# A minibinder for argininosuccinate lyase, mutant by mutant

The starting design was a helical minibinder of 94 residues, set against a bacterial sequence annotated as argininosuccinate lyase, possibly a single domain of it. All structures and outcomes described here came from computation, not from experiment.

Target: MRMKLLAGGMLLTLAAPALAENWDFVLVNKTGKTIKMVEVSVAGSGDWKKDKREEDQGPGTIKPGDDYTVHFEKDPKVCKYDVRMTFEGDETPIIWTGFDTCKFAFGDFALNGGTPSVKGT

Starting design: SNMSKEDEEYIDSIMKRKLDLLIKKKDRILKKKKEGETIESIIRSAFANQRSKVRNAVDSIAEESPDGSMKNITDEDLDKIIEKYVQEFLKEFQ

The two are predicted to dock like this:
Amino acid sequence: MRMKLLAGGMLLTLAAPALAENWDFVLVNKTGKTIKMVEVSVAGSGDWKKDKREEDQGPGTIKPGDDYTVHFEKDPKVCKYDVRMTFEGDETPIIWTGFDTCKFAFGDFALNGGTPSVKGT
Amino acid sequence: SNMSKEDEEYIDSIMKRKLDLLIKKKDRILKKKKEGETIESIIRSAFANQRSKVRNAVDSIAEESPDGSMKNITDEDLDKIIEKYVQEFLKEFQ
Repeated sequence: MRMKLLAGGMLLTLAAPALAENWDFVLVNKTGKTIKMVEVSVAGSGDWKKDKREEDQGPGTIKPGDDYTVHFEKDPKVCKYDVRMTFEGDETPIIWTGFDTCKFAFGDFALNGGTPSVKGT
Repeated sequence: SNMSKEDEEYIDSIMKRKLDLLIKKKDRILKKKKEGETIESIIRSAFANQRSKVRNAVDSIAEESPDGSMKNITDEDLDKIIEKYVQEFLKEFQ
């Protein structure tokens, strides 16, 4: 029996769990505005995708002070994502850049004089 | 290994925030329970995801800290803390 012969057949199973990653973080709305849409992108890519809203997650808006779990398909090699929000009554989205989804489970997303800032935990 | 009180308190604060969120979502978790899943398996899966994030945060702080914060925190140290919160959440279903 040769251990080398068995290793080839097992490689397929080892790769699949690492590639099929679904990830989340908690958005805490500190913007003072009602959020109506959340999108995520690999940092700098501009390939915006809506969060994976499930049918049983409450209304489509996130009021000031509320939290919301953002679900997205994560590239397992990428930690930093940009977050884009569109607010009630304003079609111009605002972008938070470089949120580290590997390091932080929570993001307190705020606007300081209109300037986006986020504090991770 | 011997974890400092400050390091343990920081990790506890993150875990408490996750526990509080999960408690808010208890009814939603029960509603989405799939055939073949147990409550315990669902809870352990949720905290396994949190463990990965805590491990990364601990390692990042240890790498960047001049004062030795988060130095030498082992997987066993983290597993003990996380198990405490798994057991706390399981109590919500008794």

On binder helix 1, Ile14 lay against target Thr121, while Arg17 reached Phe106, Asp108 and Thr121 on the target's strands. Farther along, binder Lys24 paired with Asp67, Lys25 hydrogen-bonded to Thr69, and Arg28 and Lys32 met an acidic target loop carrying Glu54 and Asp56. On helix 2, binder Lys53 contacted target Trp23, Asp24 and Ala105, while binder Asn56 and Ser60 met the target loop at Cys102 and Lys103.

## 1. I14R, R17F, R28M, A57L

The first mutant combined I14R, R17F and R28M in helix 1 with A57L in helix 2, and by the model it was less likely to bind than the start. It could not be placed reliably. Phenylalanine and methionine cannot form the salt bridges that the arginines had made with target Asp108 and Asp56, a plausible cost, though no replacement was isolated. The start remained the working design.

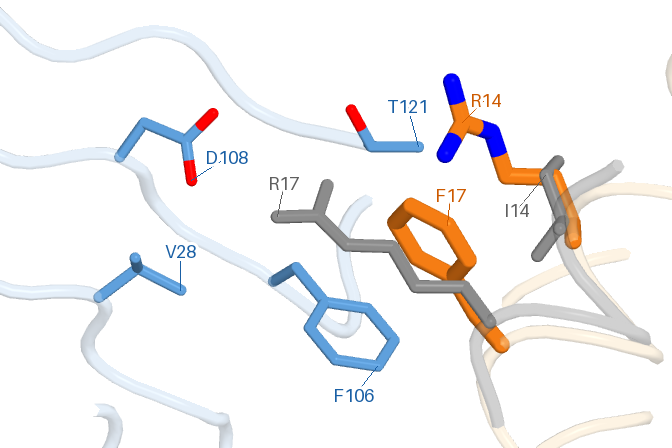
R17F and I14R laid onto the starting pose, with old side chains gray, new ones orange, and target Val28, Phe106, Asp108 and Thr121 blue. In every panel, a dashed line is a polar contact in that particular model; the description keeps to bonds found in a majority of the models.

## 2. R28T

R28T, in helix 1, left the modelled chance of binding about the same and was not kept. The short threonine still touched target Asp56 but lost the salt bridge and the contact with Gln57. The binder shifted and its Lys53 gained a salt bridge to target Asp24, which may have compensated.

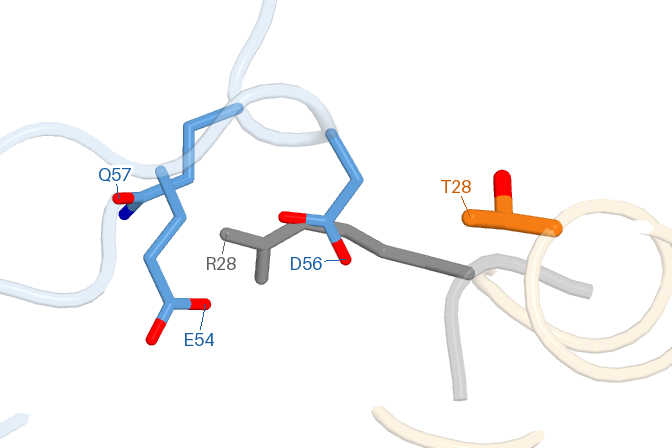
R28T beside target Glu54, Asp56 and Gln57.

## 3. K25Q

With K25Q in helix 1, binding was predicted to be about as likely as before. Lysine had hydrogen-bonded to target Thr69, whereas glutamine only grazed it, suggesting that this bond contributed little. Lys25 stayed.

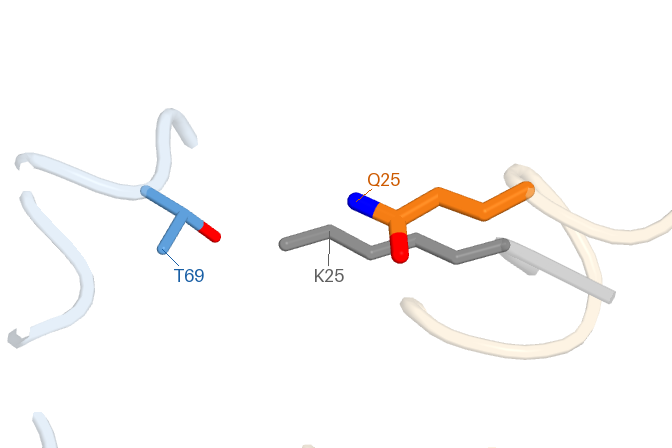
K25Q next to target Thr69.

## 4. R28K

The model found little difference when R28K was tried. In a shifted pose, lysine preserved the salt bridge and packing with target Asp56, added a bridge to Glu54 and gave up Gln57. Either positive side chain seemed to suit this acidic loop, and arginine was retained.

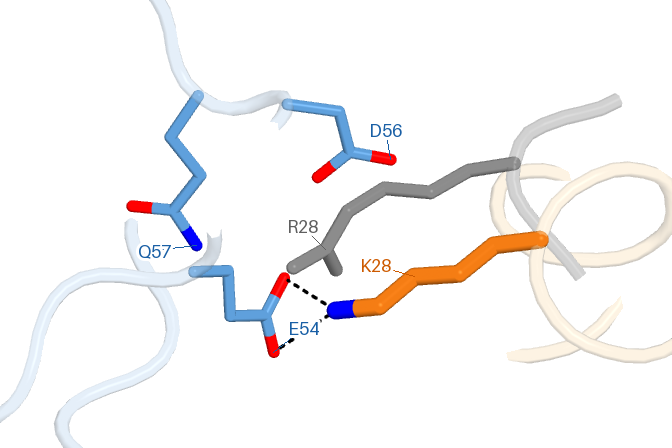
R28K with target Glu54, Asp56 and Gln57.

## 5. K32N, S52T

Pairing K32N in helix 1 with S52T in helix 2 made binding neither more nor less likely in the model. Asparagine lost the salt bridge to target Glu54, and binder Arg28 left Gln57. Meanwhile, the new threonine met target Trp23 and binder Lys53 paired with Asp24. Gains and losses may have cancelled, and neither replacement was carried forward.

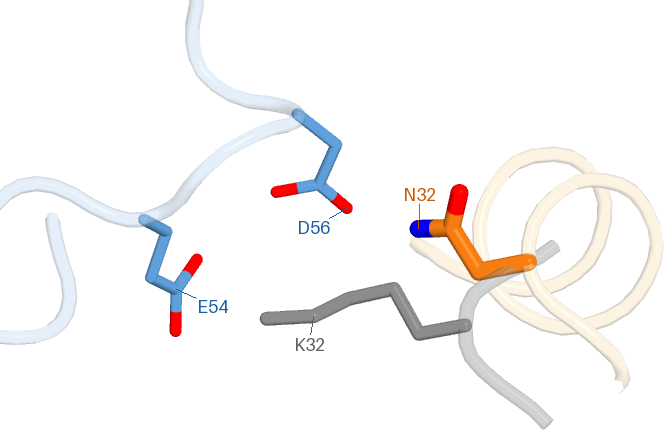
K32N near target Glu54 and Asp56.

## 6. R17H, L21F, K25Q, S45E

This mutant carried R17H, L21F and K25Q in helix 1 and S45E in helix 2, and was computed to be less likely to bind. No dependable pose emerged, and the set was dropped. Histidine, shorter than arginine and mostly neutral, probably could not sustain the salt bridge to target Asp108, but the other replacements could also have contributed.

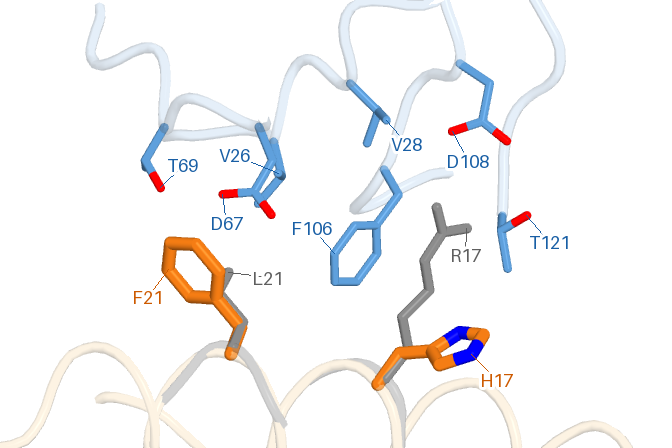
R17H and L21F overlaid on the earlier pose, among target Val26, Asp67, Phe106, Asp108 and Thr121.

## 7. R17V

R17V alone lowered the predicted likelihood of binding, so Arg17 stayed. The mutant's position on the target was uncertain. Arginine had rested on target Phe106, paired with Asp108 and hydrogen-bonded to Thr121, and valine presumably lacked the reach and polar tip for that combination.

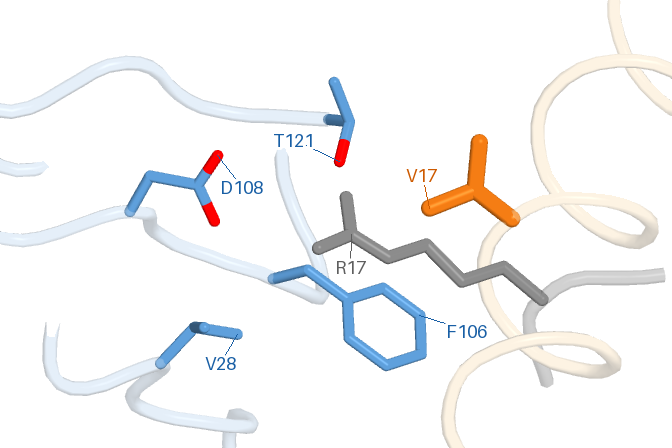
R17V with target Val28, Phe106, Asp108 and Thr121.

## 8. I14N, L21F, A46F, A57V

I14N and L21F in helix 1 came with A46F and A57V in helix 2. By the model, this mutant was far more likely to bind, and it became the working design.

Where Leu21 had only skimmed the surface, Phe21 packed against target Trp23, Val26, Asp67 and Phe106. Binder Phe46 also reached Trp23, Val57 settled on target Lys103 and Phe104, and Asn14 made only faint contact with Thr121. As the pose shifted, binder Arg17 and Lys53 gained packing and Arg28 lost some. Better coverage of the target's aromatic and nonpolar surface was a likely explanation, although no single replacement could be credited.

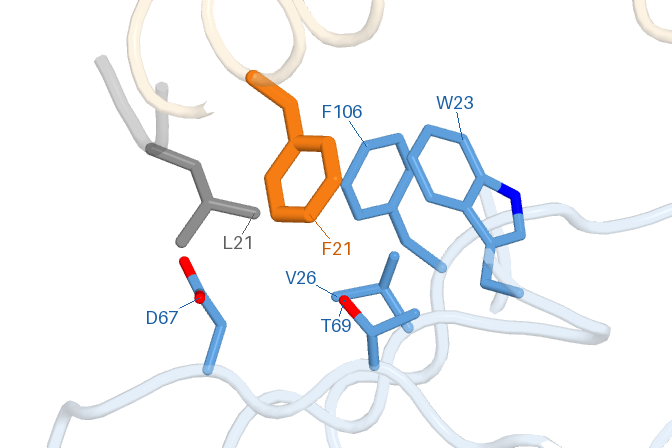
L21F among target Trp23, Val26, Asp67, Thr69 and Phe106.

## 9. R28E, S45T

R28E in helix 1 and S45T in helix 2 made predicted binding far less likely than for the new working design, and both were discarded. Position 28 traded its salt bridge with target Asp56 for a hydrogen bond to Asn22. Binder Thr45 touched target Pro17, and Lys53 lost its packing on Cys102. Since neutral threonine had been tolerated at 28 earlier, a negative charge near the acidic loop was the suspected cause.

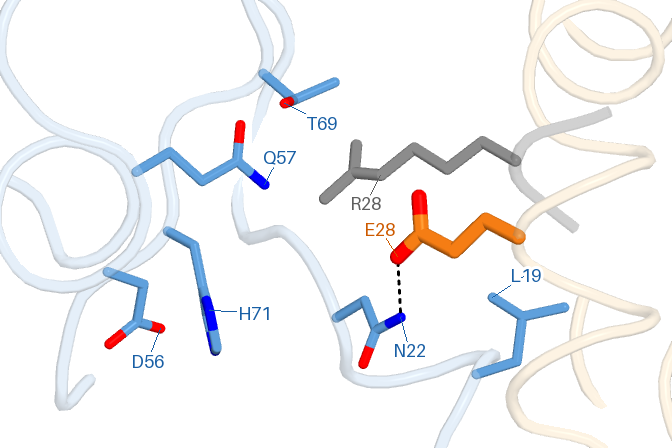
R28E with target residues including Asn22, Asp56 and Gln57.

## 10. K18Y, K34Y, K53M, S60D

The next mutant had K18Y in helix 1, K34Y in a loop, and K53M and S60D in helix 2. The model rated it much less likely to bind, and it was set aside. Binder Lys53 had hydrogen-bonded to the backbone of target Asp24, Thr101 and Phe104, whereas methionine, lacking the amino group, merely rested on Ala105. That loss may have outweighed the new salt bridge from Asp60 to target Lys103. Tyr18 preserved contact with target Phe106, and Tyr34 made no lasting contact.

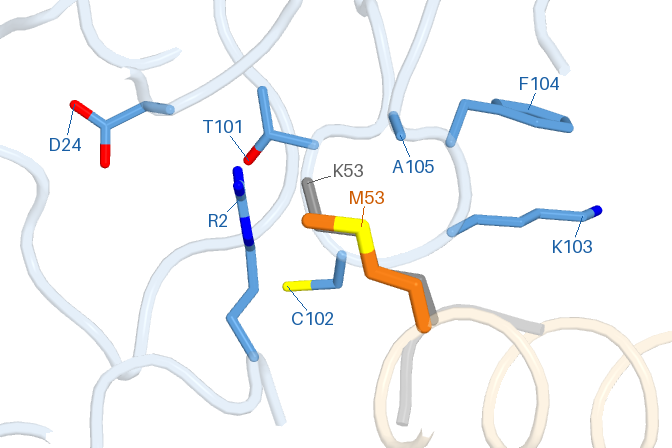
K53M beside target Asp24 and the stretch from Thr101 to Ala105.

## 11. N14F, S52M, K53Q, V57D

With N14F in helix 1 and S52M, K53Q and V57D in helix 2, the computed likelihood of binding fell sharply. There was no trustworthy pose to inspect. Glutamine may have failed to reproduce lysine's bonds to the target backbone, and aspartate put a charge where valine had packed on target Lys103 and Phe104. None of the four was kept.

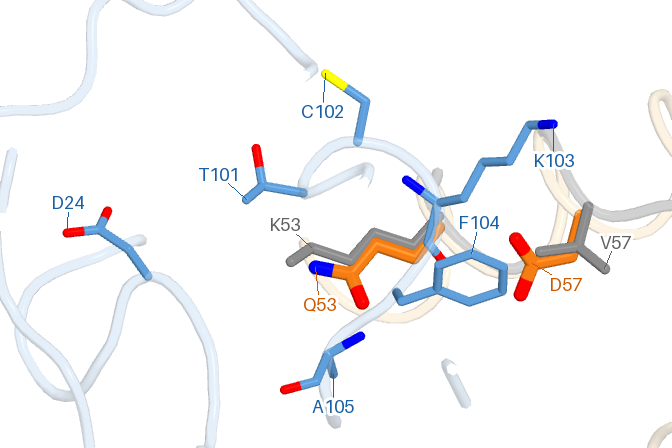
K53Q and V57D laid onto the earlier pose, near target Asp24 and Thr101 through Ala105.

## 12. F89A

F89A, in helix 3, was more likely to bind according to the model and entered the working design. Neither phenylalanine nor alanine had a steady contact with the target, so the contacts did not explain the gain.

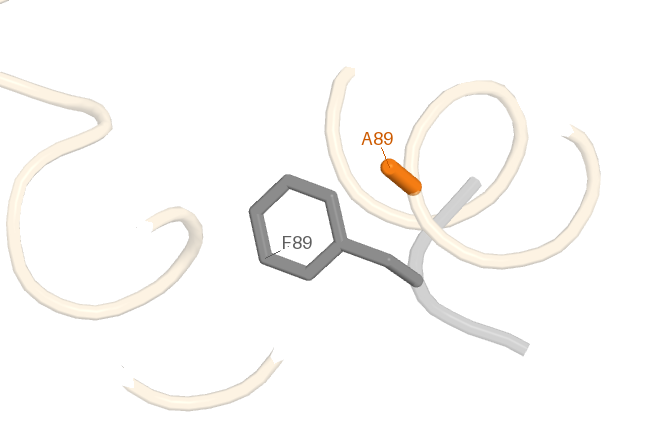
F89A, with no target residue near enough to draw.

## 13. R17P, R28V

Two helix 1 replacements, R17P and R28V, left the mutant far less likely to bind in the model. It found no reliable placement. Arg17 had been paired with target Asp108, and Arg28 by now with Glu21, Glu54 and Asp56. Both charges were removed, and proline may also have distorted the helix. The working design kept both arginines.

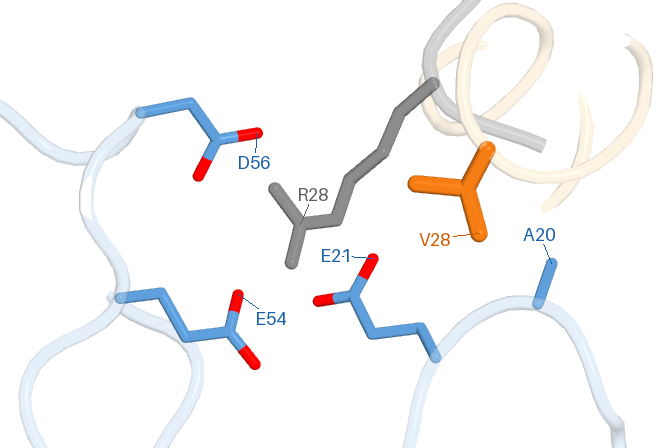
R28V overlaid on the earlier pose, near target Ala20, Glu21, Glu54 and Asp56.

## 14. R17I

On its own, R17I greatly reduced the predicted chance of binding and was rejected. In a shifted pose, isoleucine and binder Lys18 both packed on target Thr121, but position 17 lost its hydrogen bond there, its Asp108 salt bridge and its contact with Phe106. As with valine, a branched nonpolar side chain appeared to be a poor substitute for arginine.

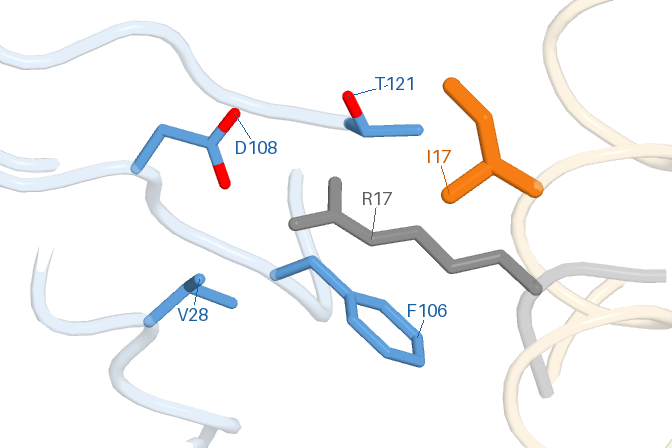
R17I facing target Val28, Phe106, Asp108 and Thr121.

## 15. E37Q

The loop replacement E37Q left the modelled prospect of binding essentially unchanged and was not adopted. Glutamate had brushed target Leu19 and glutamine brushed Ala18, consistent with a peripheral position where the charge mattered little.

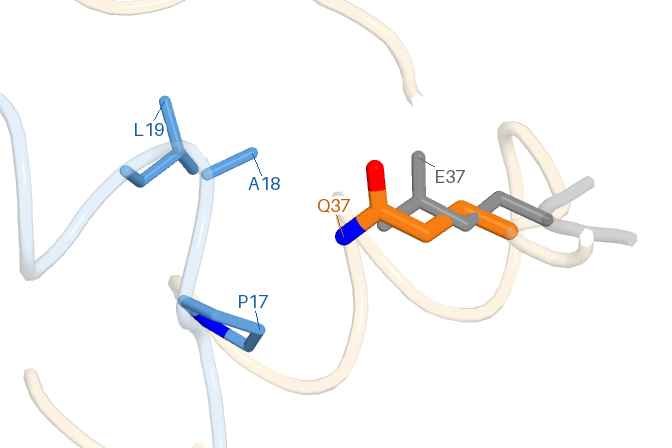
E37Q near target Pro17, Ala18 and Leu19.

## 16. F46A, I82K

F46A restored the starting alanine in helix 2, alongside I82K in helix 3. The model judged this mutant more likely to bind, and both replacements were carried forward. Position 46 lost its packing on target Trp23, while position 82 had no steady target contact before or after. The pose shifted and binder Lys25 gained a salt bridge to target Asp67, which may have helped. The two effects could not be separated, but Phe46 appeared dispensable here.

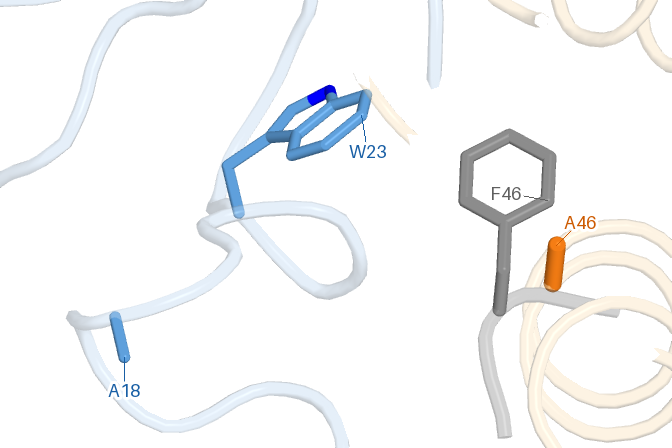
F46A with target Ala18 and Trp23.

## 17. K25E, Q50F

After K25E in helix 1 and Q50F in helix 2, binding was predicted to be less likely, and the working design stood. Glutamate turned the salt bridge with target Asp67 into a close approach of negative charges. Binder Phe50 packed on target Ala105, but any benefit was probably outweighed by that repulsion.

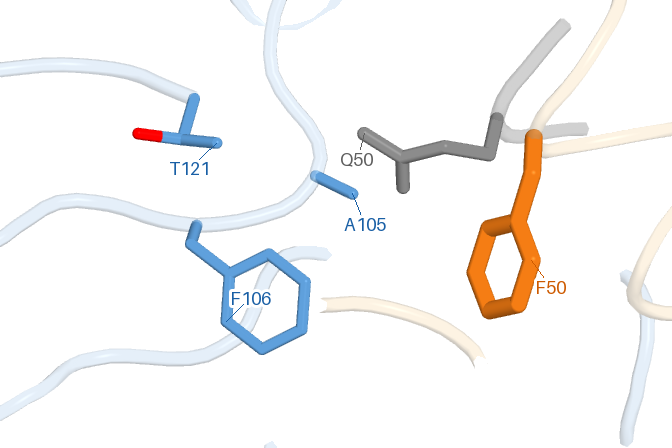
Q50F beside target Ala105, Phe106 and Thr121.

## 18. K33I

The loop mutant K33I was, by the model, about as likely to bind as the working design and was not retained. Neither side chain held a contact with the target, which fitted the lack of change.

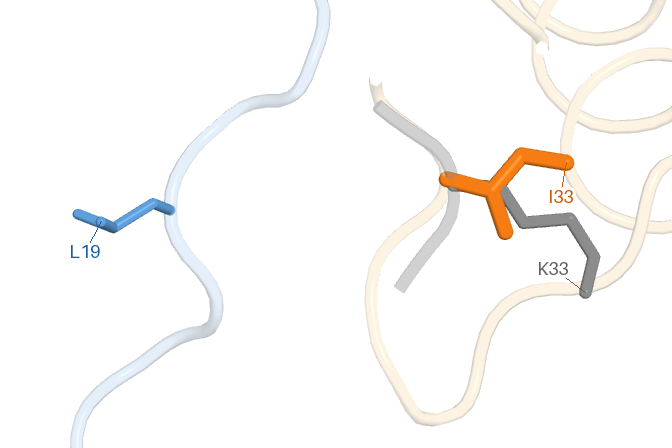
K33I with target Leu19.

## The final design and what the target favors

The best design was mutant 16, which differed from the start by I14N, L21F, A57V, I82K and F89A. Its interface was predicted with confidence, and by the model it was far more likely to bind than the starting design.

Final design: SNMSKEDEEYIDSNMKRKLDFLIKKKDRILKKKKEGETIESIIRSAFANQRSKVRNVVDSIAEESPDGSMKNITDEDLDKIKEKYVQEALKEFQ

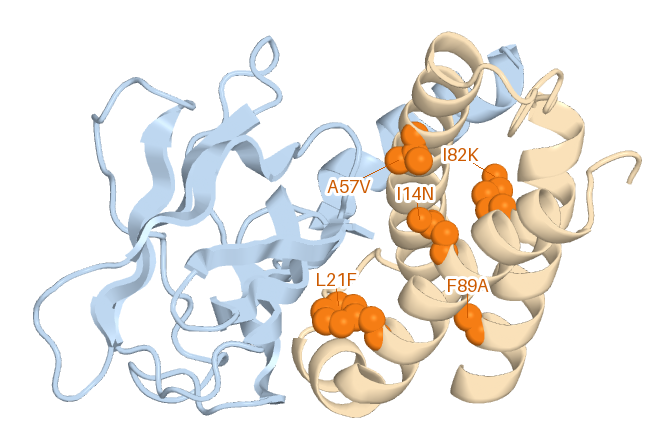
The final complex, with the target pale blue, the binder pale orange and side chains that differ from the start as orange spheres.

On helix 1, the predictions favored arginine at binder position 17, where one side chain combined packing on target Phe106, a salt bridge to Asp108 and a hydrogen bond to Thr121. Every mutant that replaced it fared worse. The best designs also had an aromatic ring at 21 against target Trp23, Val26 and Phe106, and a compact nonpolar residue at 57 on helix 2 against Lys103 and Phe104, although these arrived together.

Elsewhere on helix 2, the predictions appeared to favor lysine at 53 for hydrogen bonds to the target backbone, though it was only replaced alongside other residues. Polar Asn56 and Ser60 bonded to target Cys102 and Lys103. Positive charges completed the interface, with binder Lys24 and Lys25 facing target Asp67, and Arg28 and Lys32 facing the loop at Glu54 and Asp56.

Neutral residues at 25, 28 or 32 were tolerated in the starting design, but later mutants with glutamate at 25 or 28 were predicted to be less likely to bind. The changes to avoid, by the model, were placing negative charges opposite these acidic sites and removing the long, positively charged side chains at 17 and 53.